User: A tryptophan near the N-terminus stands out in this site on an XRE family transcriptional regulator from Corallococcus.

The target sequence is: MKNPDWLKRAAERSTVEPGMLGNVFGTYQVLEDCTAEALAEELGCTLDTLNLLALCRRPEGDAFIEQVKDICRRFDVTPSALVSVLRRVEVMDALDTDASNGETSRDRGPLLLAAKDRPRDGGRKP

The starting minibinder, 94 residues long, is: SSEKEKLIKVLEEMINLLIKSIKEAAKAGGKVPPPPLSFAMLLVGFKEFYNDVKNKDISPEEIKELLYLFAELLEEVLDEKDKKELKKIRKKIN

Predicted structure:
């Protein structure tokens, strides 16, 4: 029986969910300018398997390695290949976050505001 | 047809079982590590297929094959008591 389009559509839906592996795959394809078929080949799996992987939660935090191993065991994917994809996307996510948040928060922190305008040492400026 | 309508009801039972499992997982508060396959994304997929069955001319034979696939996917996410319920639902496919 041919697989219907439902799996492909669900995987496509996962690309806009930040906590899903499908979001990682969509970002990776943009970064590397590659097709879903090419990504499946990089992971050593079929396109149907790639679409099932897209429905998995994105590995993160202290359990990252355990989550990667669990996914790869269940779907017969090479762990180093999946980690490579995840790390590539993580670098780009970190750069985007630093550029937008760090600059604004750091430059304008309450600690550094004019209300904390410290008098010069001899300047109690009153 | 009557066979298609029966199979649609089986699909509805699977969707309802998945929804029940999602609610149970939410109540557990993360005490058990979740399976890698997202309940929420699986539900999206089941609902997409439900729309296809309702709106497209999909044969009962194709519906049966996909219901068996859905049962396999549910086995990946359900706990043991819900797997027992799934077994009962699976018998209704034939």
């Amino acid at each position: 029986m041919k697989n219907p389009d439902w799996l492909k559509r669900a995987a496509e839906r996962s690309t806009v969910e930040p906590g899903m592996l499908g979001n990682v795959f969509g970002t990776y394809q943009v970064l590397e300018d590659c097709t879903a078929e090419a990504l499946a080949e990089e992971l050593g799996c079929t396109l149907d398997t790639l679409n099932l992987l897209a429905l998995c939660r994105r590995p993160e935090g202290d359990a990252f390695i355990e989550q990667v191993k669990d996914i790869c065991r269940r779907f017969d994917v090479t762990p180093s290949a999946l980690v490579s994809v995840l790390r590539r996307v993580e670098v780009m996510d970190a750069l985007d976050t630093d550029a937008s948040n760090g600059e604004t928060s750091r430059d304008r922190g309450p600690l550094l505001l004019a209300a904390k305008d410290r008098p010069r040492d001899g300047g109690r400026k009153p | 047809s009557s066979e298609k309508e029966k199979l649609i009801k089986v699909l509805e039972e699977m969707i309802n079982l998945l929804i029940k499992s999602i609610k149970e997982a939410a109540k557990a508060g993360g005490k058990v590590p979740p399976p890698p396959l997202s309940f929420a994304m699986l539900l999206v997929g089941f609902k997409e297929f439900y729309n296809d069955v309702k709106n497209k001319d999909i044969s009962p034979e194709e519906i049966k094959e996909l219901l068996y696939l859905f049962a396999e996917l549910l086995e990946e996410v359900l706990d043991e008591k819900d797997k027992k319920e799934l077994k009962k639902i699976r018998k209704k496919i034939n």

How do they meet?

Advisor: That tryptophan, target W6, lies against the binder's second and third helices, while a proline-rich binder loop runs alongside target L55, C56 and R57. However plausible, the structures and binding effects described here are all predicted, not measured.

User: With the start as the current lead, what does the binder mutation L37->V do?

Advisor: L37, in the loop, rests on target L55. With valine the modelled interaction gets weaker. No reliable pose emerges, but the shorter side chain may not reach as well.

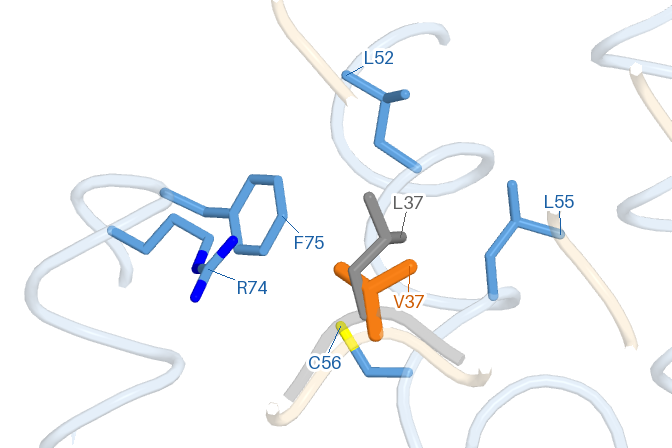
L37->V is shown near target L55, C56 and F75, with the old side chain gray, the new one orange and target residues blue. In every panel, a dashed line is a polar contact in that particular model; only those that persist from model to model count as bonds in the text.

User: What about E65->F?

Advisor: E65, on the binder's third helix, only grazes target M1. The modelled interaction weakens. This candidate cannot be placed reliably, and so faint a contact offers no explanation.

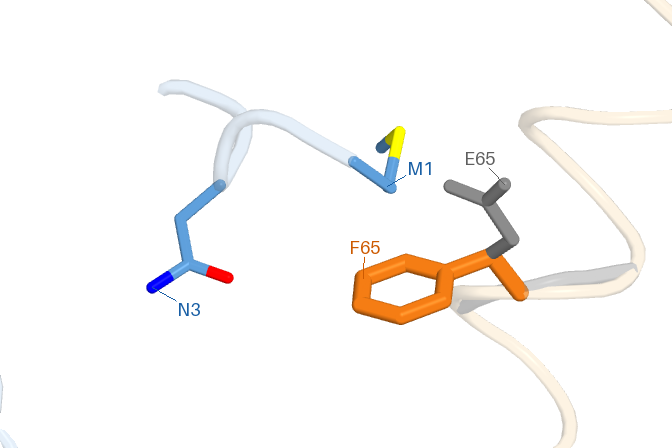
E65->F is overlaid on the earlier pose, near target M1 and N3.

User: And P34->V together with L37->Y?

Advisor: In the loop, P34 leans on target R57 and L37 on target L55. The pair makes the modelled interaction weaker. The pose is uncertain, and either mutation could be responsible.

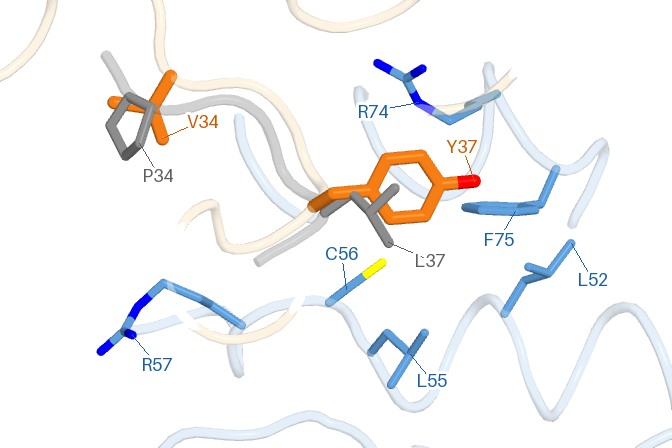
P34->V and L37->Y are shown with target L55, C56, R57 and F75.

User: What happens with E76->K?

Advisor: E76, on the third helix, forms a salt bridge with target R74. Reversing the charge weakens the modelled interaction. There is no dependable pose, though lysine would plausibly repel the arginine.

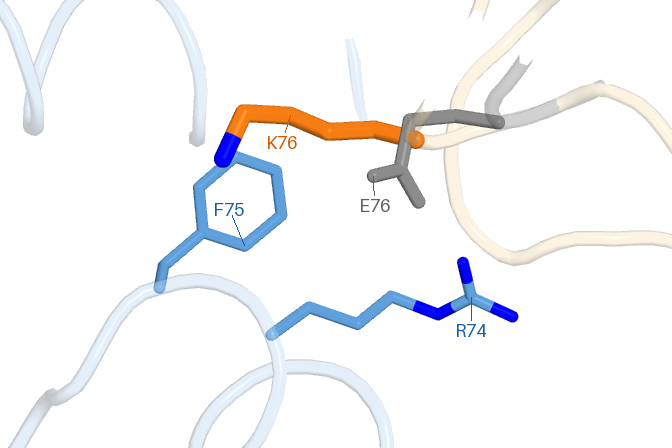
E76->K appears beside target R74 and F75.

User: How does M41->F fare?

Advisor: M41, on the second helix, nestles among target R13, S14, M20 and L55. This candidate's modelled interaction is weaker and its placement unresolved. A rigid ring may fit less easily than flexible methionine.

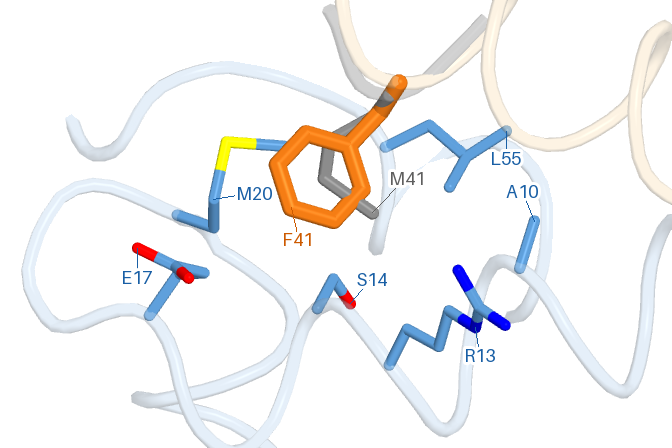
M41->F is drawn among target R13, S14, M20 and L55.

User: And D52->M?

Advisor: D52, further along that helix, makes a salt bridge with target R9. The modelled interaction loses strength. Removing the charge pair is a likely cause, with no trustworthy pose to check.

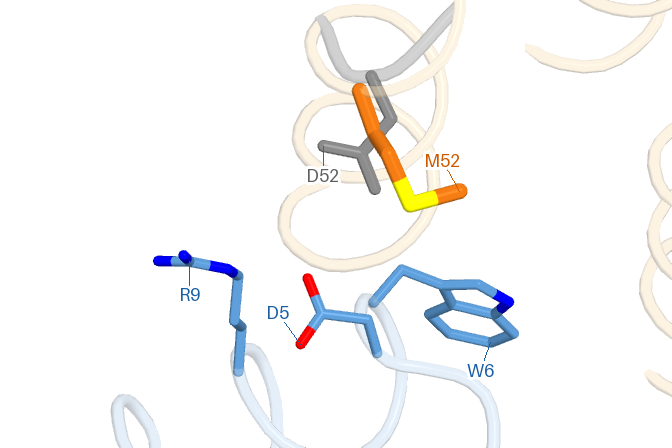
D52->M is shown with target D5, W6 and R9.

User: What does E65->N do?

Advisor: Binder E65 just brushes target M1. With asparagine the modelled interaction stays about the same, so the start remains the current lead. The pose is uncertain, but the negative charge seems dispensable.

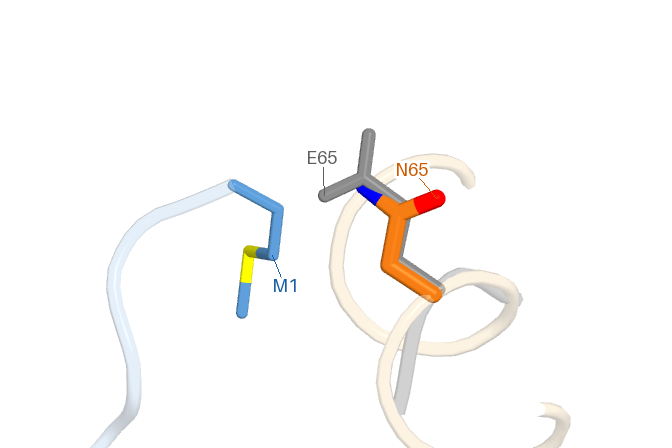
E65->N is overlaid on the earlier pose, beside target M1.

User: What about P35->D with P36->R?

Advisor: Binder P35 skims target R57. P36 sits against target C56, D70, I71 and R74, and shares a backbone hydrogen bond with R57. The modelled interaction gets weaker, and no clear pose results. Losing two prolines may loosen the loop, though their effects cannot be separated.

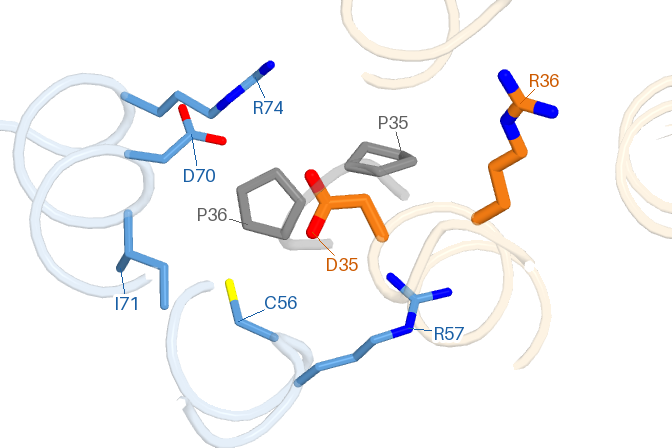
P35->D and P36->R are overlaid on the earlier pose, near target R57, D70, I71 and R74.

User: And L66->N?

Advisor: L66, on the third helix, touches target M1 and P4. The modelled interaction gets much stronger, and this candidate becomes the current lead. N66 forms a hydrogen bond with target W6. Tryptophan is mostly hydrophobic but carries a ring NH, so a polar partner may help fix the helix in one position.

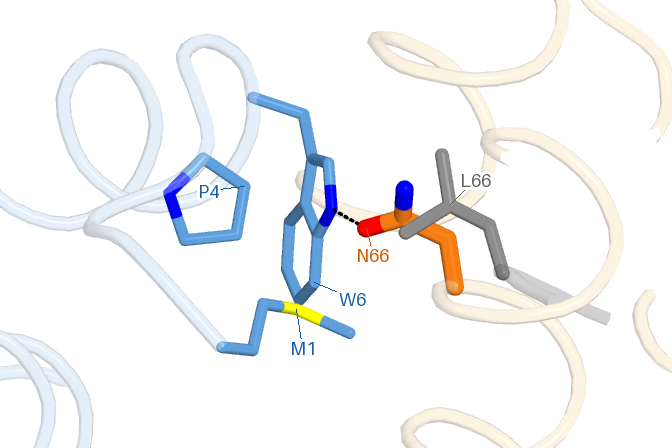
L66->N is shown with target M1, P4 and W6.

User: What does F70->I do on that background?

Advisor: F70, one helical turn further on, lies against target W6. Isoleucine strengthens the modelled interaction and is carried forward. It still touches W6, while binder F46 now meets W6 and binder L69 meets target P4. Contacts from binder V44 to target A10 and from binder L73 to target L52 disappear. The smaller side chain may let the helices settle better around the tryptophan.

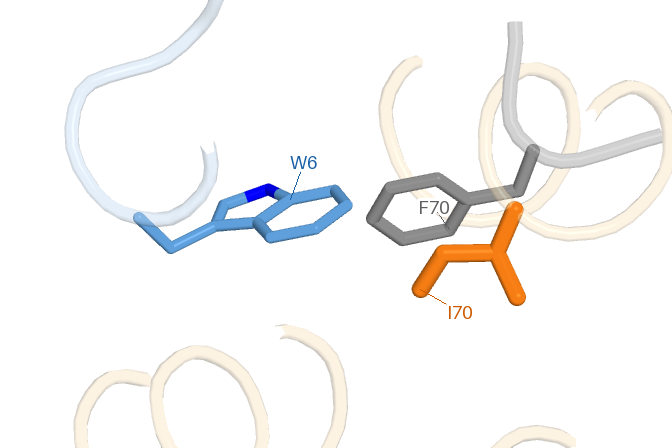
F70->I appears next to target W6.

User: How about K56->R?

Advisor: K56, in a binder loop, places a positive charge near target R9. The modelled interaction is essentially unchanged, and lysine stays. Arginine leaves the same like charges close together, which probably explains why.

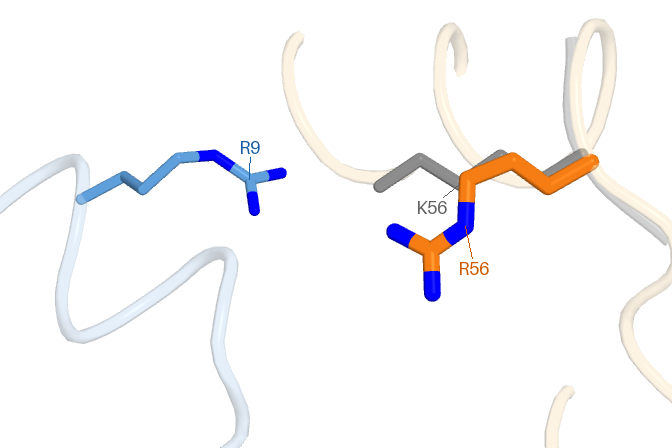
K56->R is drawn near target R9.

User: And S38->V?

Advisor: Loop residue S38 touches target M20, and its backbone hydrogen-bonds to that of target L55. Valine gives a weaker modelled interaction. Both contacts persist, valine also reaches target R57, and binder E48 gains a salt bridge with target R13, so the contacts do not explain the loss.

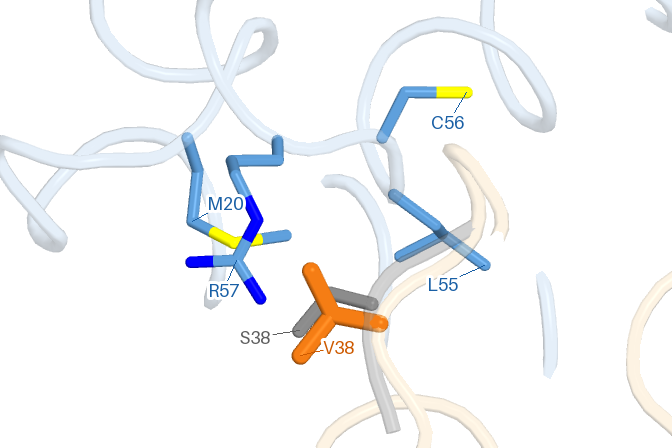
S38->V is shown with target M20, L55, C56 and R57.

User: What about F39->R with E48->S?

Advisor: On the second helix, F39 hardly reaches target R57, while E48 has a salt bridge with target R9. Together the mutations make the modelled interaction stronger, and both join the current lead. R39 remains marginal to R57, and S48 hydrogen-bonds to R9. A short polar residue may suit that spot, but neither mutation is tested alone.

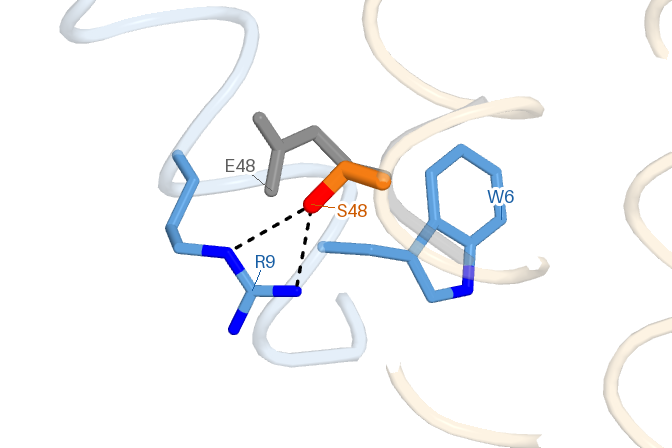
E48->S appears with target W6 and R9.

User: What happens with N66->V?

Advisor: Binder N66 holds the hydrogen bond to target W6. With valine, the modelled interaction weakens. V66 touches W6 but cannot make that bond. Binder L69 loses target P4 and binder I70 loses W6, although binder L73 regains target L52. Since leucine also does worse here, asparagine's polar group probably matters.

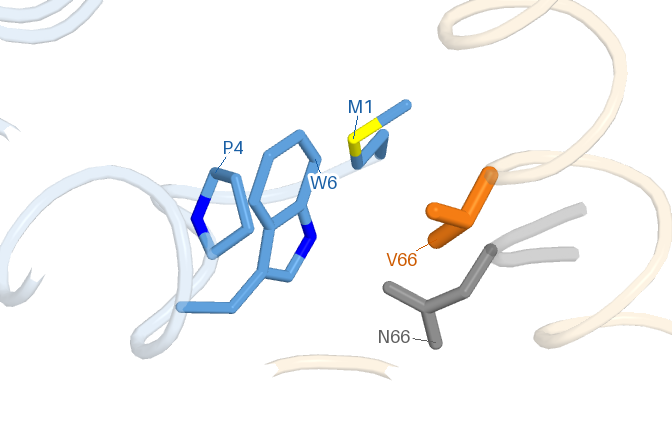
N66->V is drawn with target M1, P4 and W6.

User: And E76->D?

Advisor: Binder E76 rests against target R74 and pairs with its charge. The modelled interaction holds about steady, and the current lead keeps glutamate. Aspartate preserves both contacts, while binder E65 and N66 pick up target M1 and P4, respectively. Given the lysine result, charge seems to matter more than length.

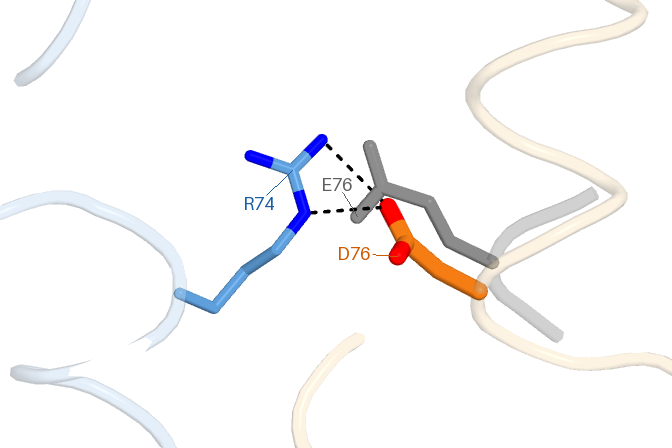
E76->D is shown beside target R74.

User: How does L73->N fare?

Advisor: L73, on the third helix, only lightly meets target W6 and L52. The modelled interaction comes out weaker. Asparagine is equally peripheral, but binder L37 loses target C56 and F75, and binder E76 stops resting against target R74. Binder P36 gains R74 and binder E62 gains target M1. The leucine may support the interface indirectly.

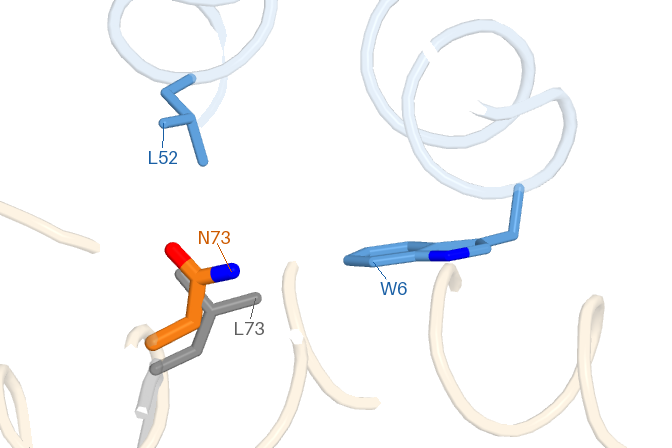
L73->N appears near target W6 and L52.

User: What about P36->I with S48->L?

Advisor: Binder P36 touches target D70 and I71 and bonds to the backbone of target R57, while S48 hydrogen-bonds to target R9. The modelled interaction gets much weaker, with no credible pose. Isoleucine may reshape the loop, and leucine lacks serine's hydroxyl, but each one's share is unknown.

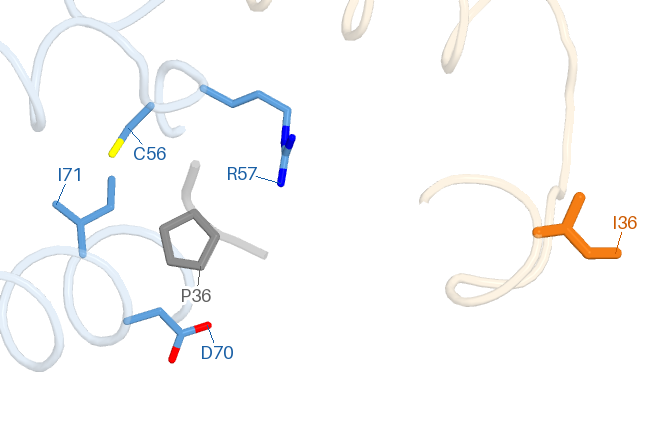
P36->I is overlaid on the earlier pose, among target C56, R57, D70 and I71.

User: And L37->D?

Advisor: In the current lead, L37 fits against target L55, C56 and F75, with a backbone hydrogen bond to target R57. Aspartate weakens the modelled interaction greatly. It merely grazes R57, and its binder neighbours let go too: P34 no longer leans on R57, P36 loses its backbone bond there, and S38 leaves target M20. A charge on this hydrophobic patch probably dislodges the loop.

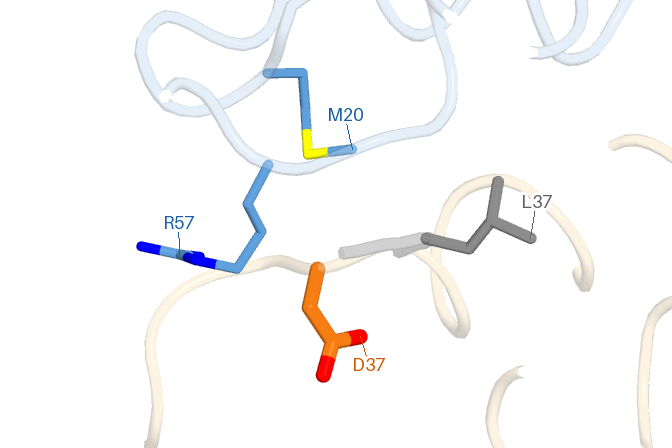
L37->D is shown near target M20 and R57, with the old binder overlaid on the new pose.

User: What does S38->F do?

Advisor: Binder S38 still meets target M20 and bonds to the backbone of target L55. The modelled interaction is weaker with phenylalanine. Like valine, it keeps both contacts and adds target R57. The contacts give no reason, but the loop may prefer a small polar residue here.

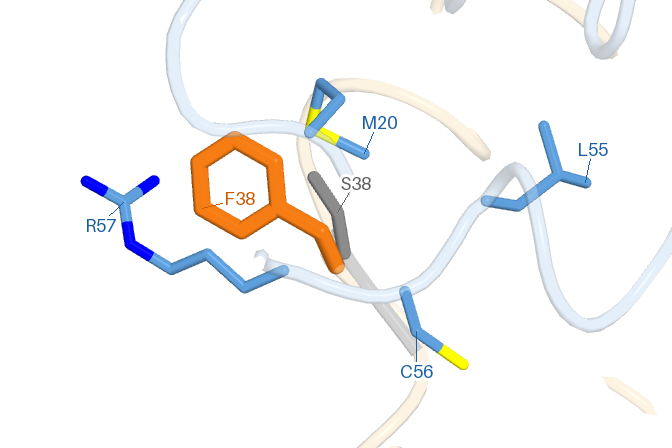
S38->F is drawn with target M20, L55, C56 and R57.

User: Which candidate is best overall?

Advisor: It is the one carrying F39->R, E48->S, L66->N and F70->I. Its modelled interaction is much stronger than the start's, and its interface is predicted with confidence.

Its sequence is: SSEKEKLIKVLEEMINLLIKSIKEAAKAGGKVPPPPLSRAMLLVGFKSFYNDVKNKDISPEEIKENLYLIAELLEEVLDEKDKKELKKIRKKIN

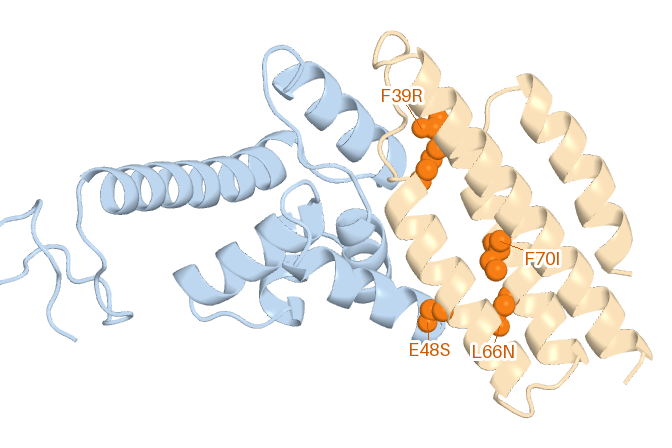
The whole final complex shows the target in pale blue and the binder in pale orange, with side chains that differ from the start as orange spheres.

User: So what does this target want from a binder?

Advisor: The predictions favor two anchors. Around target W6, they favor a hydrogen-bonding asparagine at binder position 66, with hydrophobic support from binder F46, F49 and L69, and isoleucine over phenylalanine at 70. Along target L55 to R57, they favor a proline-rich binder loop making backbone hydrogen bonds, with leucine at 37 on the hydrophobic patch and a small serine at 38.

Between the anchors, flexible methionine suits binder position 41. Target R9 is served by binder D52 and S48, the latter tested only alongside R39, and target R74 by either acidic residue at binder position 76.

On the binder, the predictions argue against a charge or a different shape at 37, larger hydrophobic residues at 38, a ring at 41 or 65, nonpolar replacements at 52 or 66, asparagine at 73 and a positive charge at 76. Replacing the loop prolines also looks risky, though that evidence comes only from paired mutations.